# Remodelling a nanobody interface on the RNA polymerase subunit Rpo6

## The surface and the starting design

The part of the target covered by the binder combined two kinds of surface. One was a loop rich in prolines and greasy side chains, with a lysine at one end and an acidic residue at the other. The second was the helix that followed, which carried acidic residues early, hydrophobic ones in the middle and basic ones towards its end. The target was Rpo6, a subunit of the DNA-directed RNA polymerase from the TACK group of archaea, and the binder was a nanobody. Every structure and every binding outcome below was computed, not measured, and should be read as a prediction.

Target sequence: MRDKIKSIVGPKKLTRYELARVIGARALQIALGAPVLIKIPPGITDPIDIAMLELKRGILPIIIRRRLPNNEYQDIPVSTLLSSSEE

Starting design: QVQLVESGGGLVQAGGSLRLSCAASGSIFGIEANGWYRQAPGKQRELVAVILFTGRAKYADSVEGRSTISSDNAKNTVYLQLSSLKPEDTAVYYCNAFRRPLSPGEPDPDYWGQGTQVTVSS

Folding the sequences together gives this model.
């Protein structure tokens, strides 16, 4: 529905701050043993690199929280804030 | 749909150097990482080096300080420079590419070249 797109508070894509928070949070999950969501090159273990690959794919199950003008919060799936795929 | 062709392998004396090349063609826009792996007789295939779409490179401990992975996007070619070669570097070297799937729900594809033999004599 058109109204769902217009209801997102703030920019239609991740800010630099939000990007850093998302990657940091996902990297921490991976470091603590969360399953990796994509196939990666064997031998790659750095959680930040893995999180960046997952984000590039647009498959991260992470929600960001933005503040509404009335001091309530909006929870927004990261997948709705990603840029279009290249091609 | 990605084809990988390795070149640059051969026989070299210990202490020498080689540059391996991996030319990619086909559906290359979705490649997210390129890597070099090697397999010596009777051993499991092991990582040598990988370069990610971010530009970060990672190396196996056994070749750290003696190898460099790089890419030339204009030629769609990934290189592995090996120096100070030792007999234990003797192996078949494979390049690979990790690409996002073409269709949702498909397994993540990875593509491998046929391999190039590197032999280091003492």
């Amino acid at each position: 529905m058109r109204d769902k797109i217009k209801s997102i508070v703030g920019p239609k894509k991740l800010t630099r701050y939000e990007l850093a928070r998302v990657i940091g949070a996902r990297a921490l999950q991976i470091a603590l043993g969360a399953p990796v969501l994509i196939k990666i090159p064997p031998g790659i273990t750095d959680p930040i690199d893995i999180a960046m690959l997952e984000l590039k794919r647009g498959i991260l199950p992470i929600i960001i929280r933005r503040r509404l003008p009335n001091n309530e919060y909006q929870d927004i799936p990261v997948s709705t804030l990603l840029s279009s795929s290249e091609e | 749909q990605v084809q990988l062709v390795e070149s640059g392998g051969g026989l070299v004396q210990a202490g020498g150097s080689l540059r391996l090349s991996c030319a990619a063609s086909g559906s290359i826009f979705g490649i997210e990482a390129n890597g070099w792996y090697r397999q010596a007789p009777g051993k499991q295939r092991e990582l040598v080096a990988v370069i990610l779409f971010t530009g970060r490179a990672k190396y196996a401990d056994s070749v750290e300080g003696r190898s460099t992975i790089s890419s030339d996007n204009a030629k769609n070619t990934v290189y592995l420079q090996l120096s100070s070669l030792k007999p234990e570097d003797t192996a078949v070297y494979y390049c690979n590419a990790f690409r996002r799937p073409l269709s949702p729900g498909e397994p993540d594809p990875d593509y491998w070249g046929q391999g190039t033999q590197v032999t280091v004599s003492s």

Residues are numbered sequentially along each chain, not by an antibody scheme.

In the starting model, the nanobody's CDR3 lay over the loop: binder Phe98 packed on target Lys39, Ile40 and Pro41, while binder Asp108 and Asp110 formed salt bridges with target Arg57 and Lys39 respectively. CDR2 covered the loop's far end and the early helix. There, binder Val50 met target Ile44, Leu52 met Asp49, Phe53 packed on Met52, Leu53 and Lys56, and Arg56 and Lys58 paired with Asp46 and Asp49. In CDR1, binder Glu32 formed a salt bridge with target Arg57. Each step below altered the working design, meaning the best version reached so far.

## Step 1: Phe98Leu + Arg99Lys

The Phe98Leu + Arg99Lys variant was predicted to bind the target worse, so the working design stayed as it was. Both residues sat in CDR3. Phe98 had packed on target Lys39, Ile40 and Pro41, while Arg99 only grazed Arg57. The variant's contacts could not be modelled reliably. Leucine is smaller than phenylalanine and has no aromatic ring, which may have weakened the cover over the loop, but the two edits were not separated.

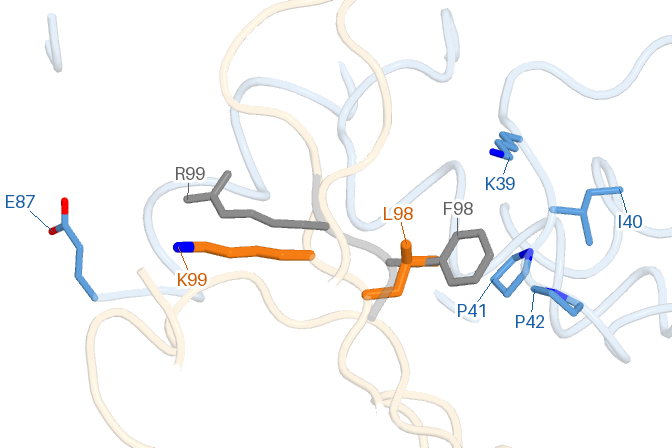
Close-up of Phe98Leu + Arg99Lys, with the old side chains gray, the new ones orange, and target Lys39, Ile40, Pro41, Pro42 and Glu87 blue. Throughout, dashed lines are the polar contacts of just the one model drawn; some don't hold up in repeat predictions, and the text doesn't count them.

## Step 2: Leu52Lys + Thr54Met

As for Leu52Lys + Thr54Met on this binder, it was predicted to hold the target far more loosely, and it was not kept. In CDR2, Leu52 had packed on target Asp49, and Thr54 had lightly touched Met52. The new contacts were too uncertain to interpret. A lysine near an aspartate might have been expected to help, so charge alone does not account for the result, and the cause stayed open.

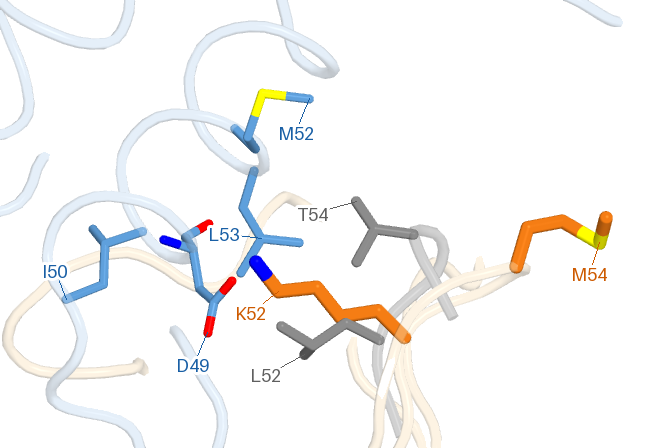
Close-up of Leu52Lys + Thr54Met, the variant laid onto the earlier design's pose, with target Asp49, Ile50, Met52 and Leu53.

## Step 3: Phe53Leu + Arg56Tyr

The takeaway for Phe53Leu + Arg56Tyr was that predicted binding deteriorated; the working design was unchanged. These CDR2 residues had done different jobs. Phe53 packed on target Met52, Leu53 and Lys56, whereas Arg56 formed salt bridges with Asp46 and Asp49. No dependable picture of the replacements emerged. Tyrosine carries no positive charge to pair with the two aspartates, a plausible reason for the loss, though the pair left each edit's share unknown.

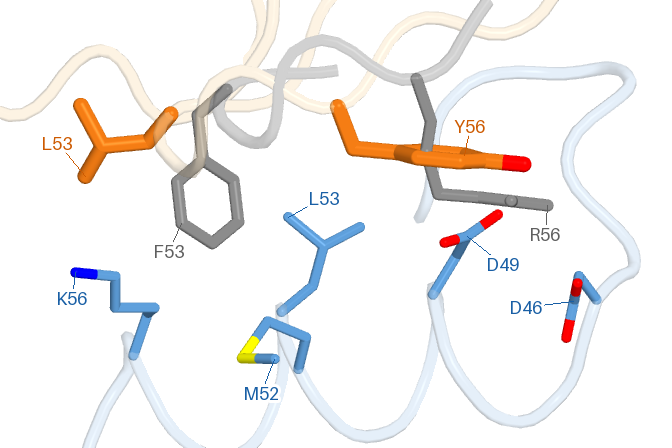
Close-up of Phe53Leu + Arg56Tyr, with target Asp46, Asp49, Met52, Leu53 and Lys56.

## Step 4: Arg56Tyr

The Arg56Tyr variant was predicted to bind the target worse, and the working design kept its arginine. This step isolated one half of the previous pair: the CDR2 arginine that bridged target Asp46 and Asp49 and packed on Asp49. The model gave no trustworthy placement for the tyrosine. Since the single edit was unfavorable by itself, losing the positive charge beside two acidic residues probably mattered.

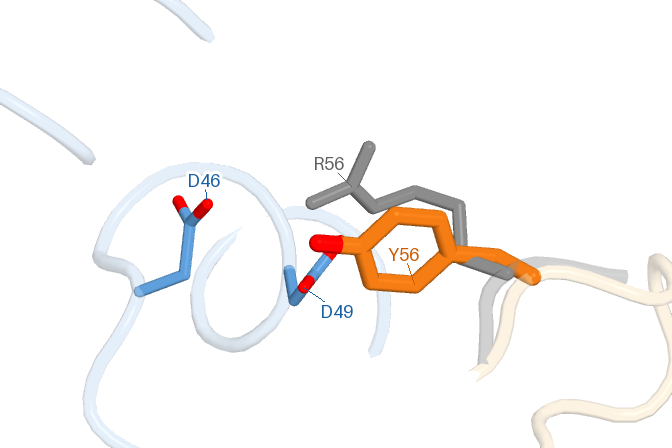
Close-up of Arg56Tyr, the variant laid onto the earlier design's pose, with target Asp46 and Asp49.

## Step 5: Phe29Thr + Pro101Tyr

As for Phe29Thr + Pro101Tyr on this binder, the predicted grip on the target became far looser, and neither edit was carried forward. Phe29, in CDR1, had no steady contact with the target, and Pro101, in CDR3, made only marginal contact with target Arg57. The variant's own contacts remained unclear. Such slight starting contacts do not explain so large a loss, nor can it be assigned to either edit.

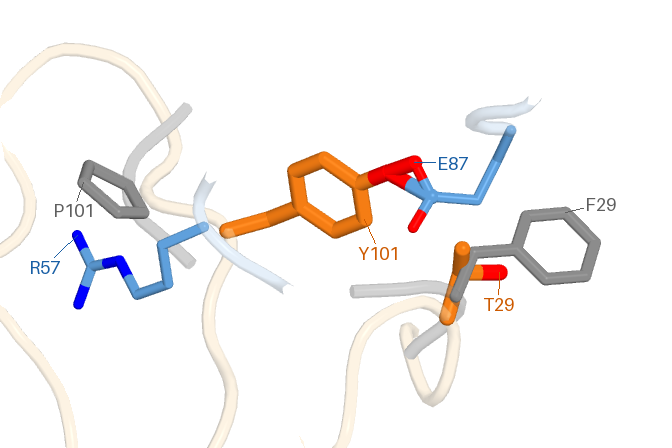
Close-up of Phe29Thr + Pro101Tyr, with target Arg57 and Glu87.

## Step 6: Asp108Trp

The takeaway for Asp108Trp was a sharp deterioration in predicted binding, so the aspartate stayed. In CDR3, Asp108 had packed on target Lys39, hydrogen-bonded to that residue's backbone and formed a salt bridge with Arg57. The tryptophan could not be placed with any certainty. It is bulky and uncharged, so it could not replace the negative charge between two basic target residues, which probably contributed to the loss.

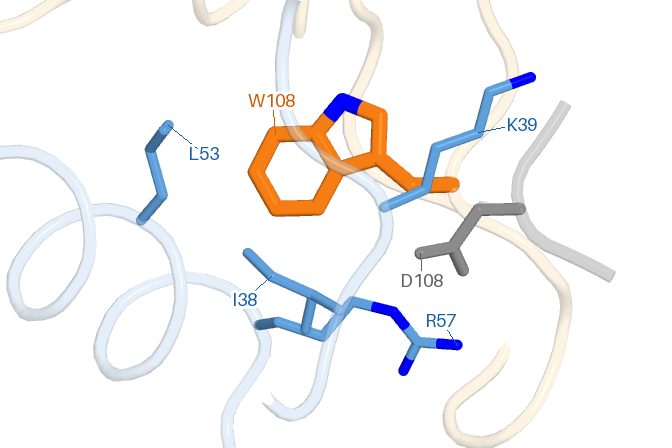
Close-up of Asp108Trp, with target Ile38, Lys39, Leu53 and Arg57.

## Step 7: Val50Thr + Leu52Val

The Val50Thr + Leu52Val variant was predicted to bind the target better, and both edits entered the working design. In CDR2, Val50 had packed on target Ile44; Thr50 packed on Gly43 as well. Leu52 had packed on Asp49; Val52 reached both Ile44 and Asp49. Elsewhere, binder Asp110 gained packing on Pro42 but lost its salt bridge with Lys39. The smaller side chain at 52 may have settled more closely against this surface, although the edits were only tried together.

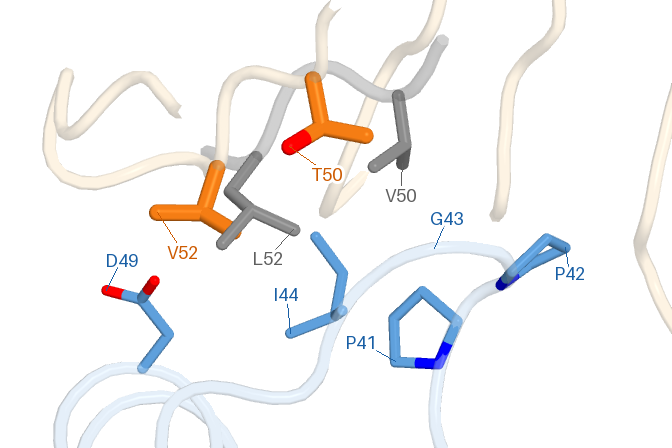
Close-up of Val50Thr + Leu52Val, with target Pro41, Pro42, Gly43, Ile44 and Asp49.

## Step 8: Phe53Ile + Thr54Leu

As for Phe53Ile + Thr54Leu on this binder, it was predicted to bind the target more loosely, and the working design was retained. In CDR2, Phe53 had packed on target Met52, Leu53 and Lys56, but Ile53 kept only Lys56. Position 54 packed on Met52 both before and after. The smaller, non-aromatic isoleucine probably covered less of the helix, though the effect of Thr54Leu was not isolated.

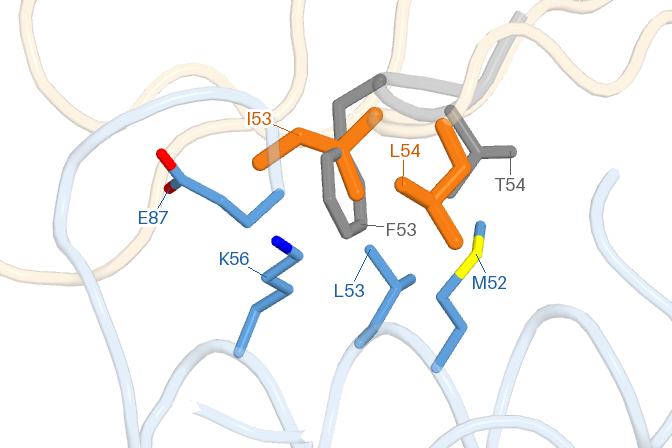
Close-up of Phe53Ile + Thr54Leu, with target Met52, Leu53, Lys56 and Glu87.

## Step 9: Thr50Val + Pro109Ala

The takeaway for Thr50Val + Pro109Ala was that predicted binding deteriorated, and neither edit was kept. The first returned CDR2 position 50 to its original valine, which still packed on target Gly43 and Ile44. Position 109, in CDR3, had no steady target contact with either residue. Binder Asp108 even gained a salt bridge with Arg57. The contacts therefore offered no explanation for the loss.

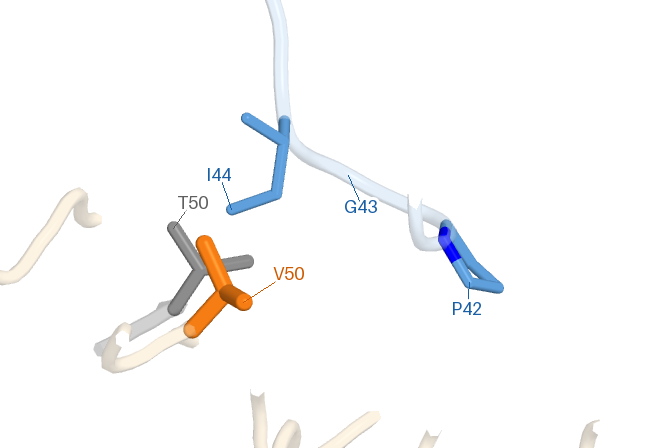
Close-up of Thr50Val, with target Pro42, Gly43 and Ile44.

## Step 10: Thr50Asn

The Thr50Asn variant was predicted to bind the target worse, so Thr50 remained. This CDR2 threonine had packed on target Gly43 and Ile44. Asparagine kept the packing on Ile44 and exchanged that on Gly43 for a hydrogen bond to the glycine's backbone. The larger, more polar side chain may have suited this partly greasy spot less well, and the new hydrogen bond did not make up for it.

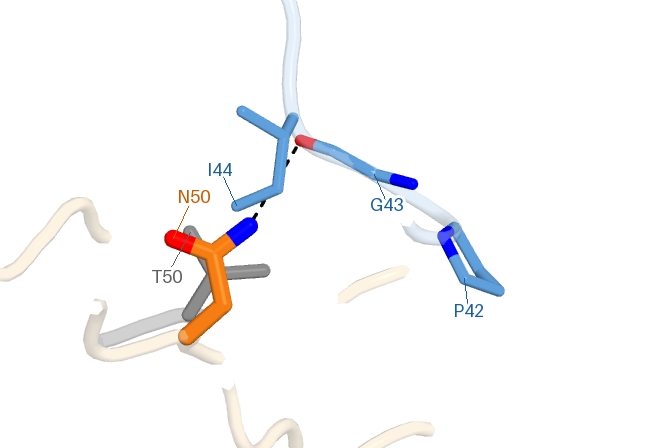
Close-up of Thr50Asn, with target Pro42, Gly43 and Ile44.

## Step 11: Ala33Val

As for Ala33Val on this binder, the predicted hold on the target loosened greatly, and the alanine was kept. Ala33, in CDR1, had packed on target Pro41. How the valine sat against the target could not be resolved. Both residues are nonpolar, so size is the obvious difference, and there may have been little room for a larger side chain here.

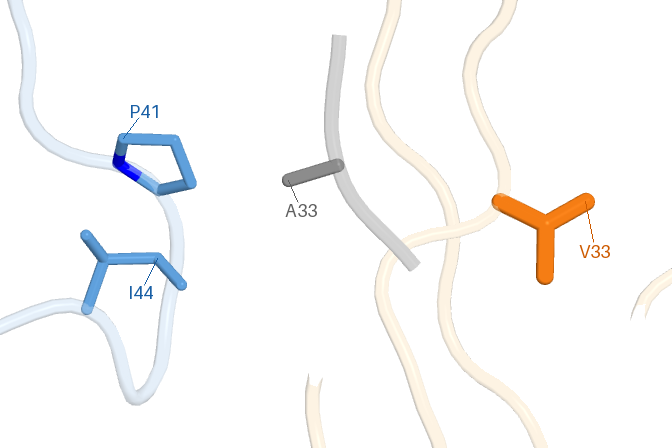
Close-up of Ala33Val, the variant laid onto the earlier design's pose, with target Pro41 and Ile44.

## Step 12: Val52Asp + Pro101Glu

The takeaway for Val52Asp + Pro101Glu was a steep fall in predicted binding, and the working design was left alone. In CDR2, Val52 had packed on target Ile44 and Asp49; in CDR3, Pro101 had made only slight contact with Arg57. The altered contacts could not be read with confidence. Aspartate at 52 would place a negative charge near the target's own Asp49, a likely source of repulsion, but the edits were not tested apart.

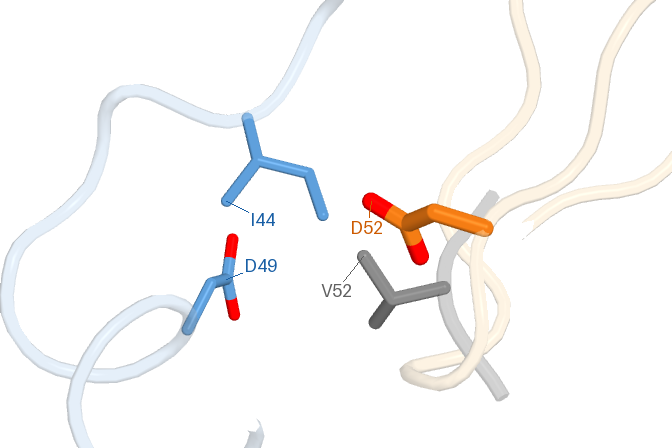
Close-up of Val52Asp, with target Ile44 and Asp49.

## Step 13: Arg100Phe

The Arg100Phe variant was predicted to bind the target better, and Phe100 joined the working design. In CDR3, Arg100 had packed on target Arg57 while lying close to Lys56, another positive charge. Phe100 packed on Ile38, Leu53 and Arg57, and binder Glu32 moved its salt bridge from Arg57 to Lys56. Replacing a like charge with a large hydrophobic ring probably suited this mixed greasy and basic surface.

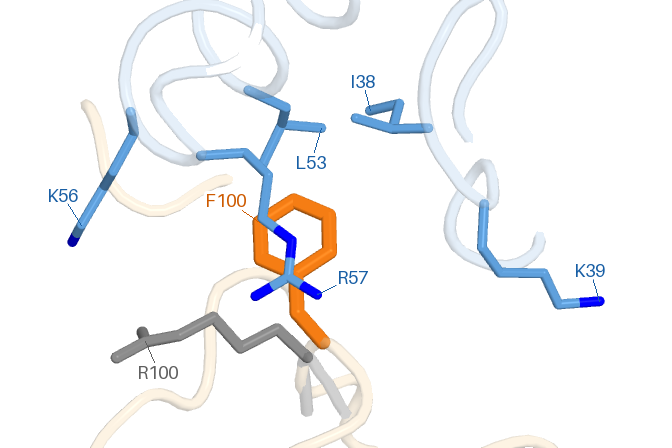
Close-up of Arg100Phe, with target Ile38, Lys39, Leu53, Lys56 and Arg57.

## Step 14: Glu32Arg + Thr50Val

As for Glu32Arg + Thr50Val on this binder, it was predicted to bind far more loosely, and it was set aside. In CDR1, Glu32 had packed on target Leu53 and Lys56 and formed a salt bridge with Lys56. Arg32 still packed on Lys56, but now as a like charge. In CDR2, Val50 kept Ile44 and lost Gly43. Charge repulsion at 32 was a likely contributor, although the edits came together and several neighboring contacts also shifted.

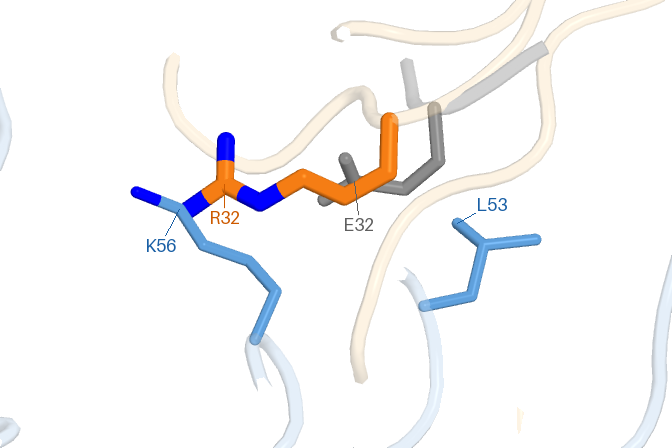
Close-up of Glu32Arg, with target Leu53 and Lys56.

## Step 15: Phe98Tyr + Phe100Ser

The takeaway for Phe98Tyr + Phe100Ser was that predicted binding deteriorated severely, so both CDR3 phenylalanines stayed. Tyr98 kept its packing on target Pro41 and Pro42 and gained hydrogen bonds to Arg57 and the backbone of Lys39, but no longer packed on Lys39. Ser100 lost Ile38 and Leu53, leaving only faint contact with Arg57. Serine is small and polar, so the lost hydrophobic cover at 100 may have outweighed the new hydrogen bonds; the pair was not separated.

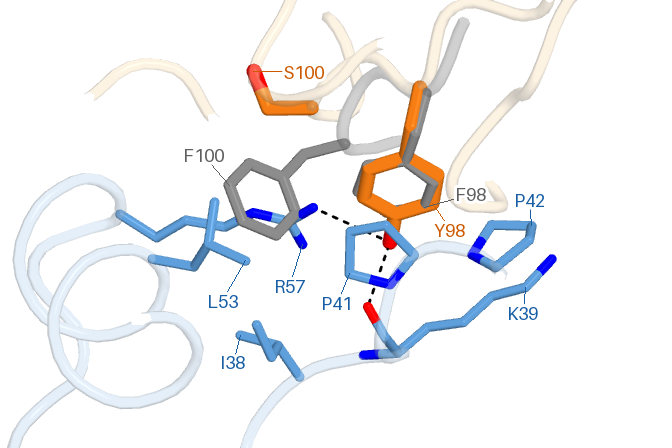
Close-up of Phe98Tyr + Phe100Ser, with target Ile38, Lys39, Pro41, Pro42, Leu53 and Arg57.

## Step 16: Thr54Ile

The Thr54Ile variant was predicted to bind the target worse, and the threonine was retained. Position 54, in CDR2, packed on target Met52 before and after the edit, and binder Leu47 gained packing on Gly43. Nothing in these contacts explained the loss. The bulkier, fully hydrophobic isoleucine simply brought no additional target contact of its own.

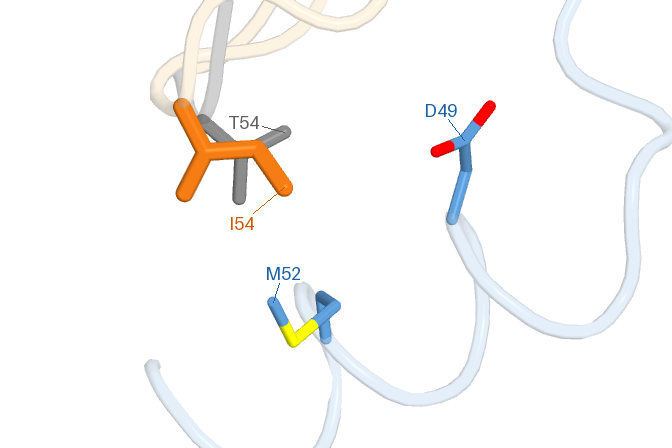
Close-up of Thr54Ile, with target Asp49 and Met52.

## Step 17: Glu32Val + Pro101Ala

As for Glu32Val + Pro101Ala on this binder, it was predicted to bind the target more tightly, and both edits were carried forward. In CDR1, Val32 gave up the salt bridge with target Lys56 but still packed on Leu53 and Lys56. In CDR3, Pro101 had made a backbone hydrogen bond to Arg57, and Ala101 scarcely met that residue. Binder Phe100 exchanged Ile38 for Lys56, while Asp108 moved its salt bridge from Lys39 to Arg57 and made a backbone hydrogen bond to Lys39. Nonpolar packing at 32 may have been worth more than the lost charge pair, but the edits were not separated.

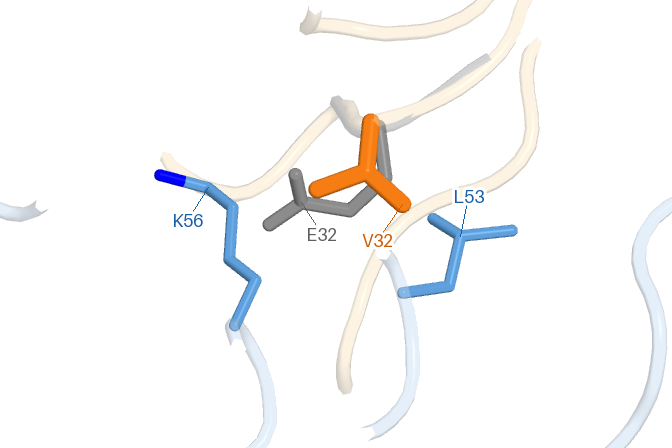
Close-up of Glu32Val, with target Leu53 and Lys56.

## Step 18: Phe98Met

The takeaway for Phe98Met was that predicted binding deteriorated, and Phe98 was kept. This CDR3 phenylalanine had packed on target Lys39, Pro41 and Pro42; methionine kept the first two and lost Pro42. Here the edit stood alone, so the loss belonged to position 98. Methionine has no aromatic ring, which probably made it a poorer cover for the proline-rich loop.

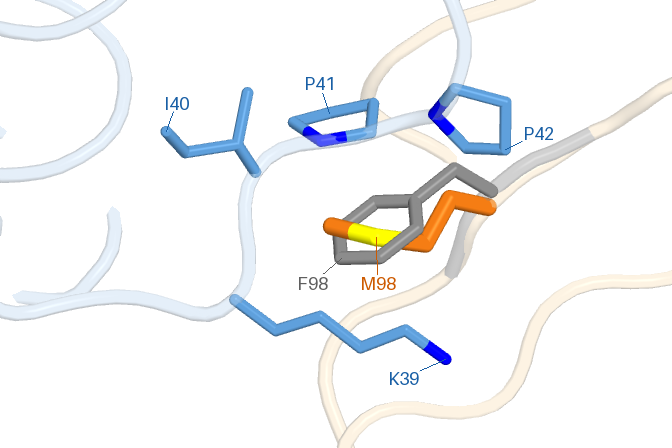
Close-up of Phe98Met, with target Lys39, Ile40, Pro41 and Pro42.

## The final design

The best design overall was the one left standing after step 17. It combined Glu32Val, Val50Thr, Leu52Val, Arg100Phe and Pro101Ala, and it was predicted to bind far better than the starting design. Its interface was modelled with moderate confidence.

Final design: QVQLVESGGGLVQAGGSLRLSCAASGSIFGIVANGWYRQAPGKQRELVATIVFTGRAKYADSVEGRSTISSDNAKNTVYLQLSSLKPEDTAVYYCNAFRFALSPGEPDPDYWGQGTQVTVSS

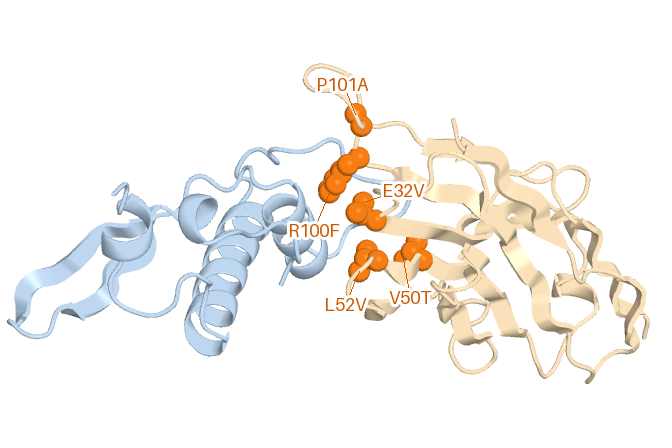
The whole final complex, with the target pale blue, the binder pale orange, and the side chains that differ from the start shown as orange spheres.

## What this target wants from a binder

Along the target's proline-rich loop, the predictions favored an aromatic side chain at binder position 98. Methionine was worse on its own, and leucine and tyrosine fared badly in pairs. Position 33 favored a small alanine against Pro41. Position 50 favored threonine: asparagine was worse alone, and valine accompanied losses in two pairs.

Over the helix, the predictions favored phenylalanine at 100, away from the like charge that arginine brought near Lys56. Phenylalanine also looked preferable at 53, though its replacements were only tried alongside other edits. Valine suited 52 better than the alternatives tried, with the same reservation. Threonine was favored at 54, where isoleucine was worse alone. At 32, valine appeared in an improved pair and arginine in a much poorer one, so a positive charge there is best avoided.

Charge mattered at the edges. The predictions favored a positive Arg56 facing target Asp46 and Asp49, and a negative Asp108 near Lys39 and Arg57. Lys58 and Asp110 also made salt bridges in the final model, with Asp46 and Lys39 respectively, but neither was varied, so their importance is untested.

Taken together, the predictions favored aromatic cover over the loop and mid-helix, compact side chains where CDR2 meets the surface, and charges opposite to the target's. They counseled against like charges, and against counting on a new hydrogen bond to repay lost packing.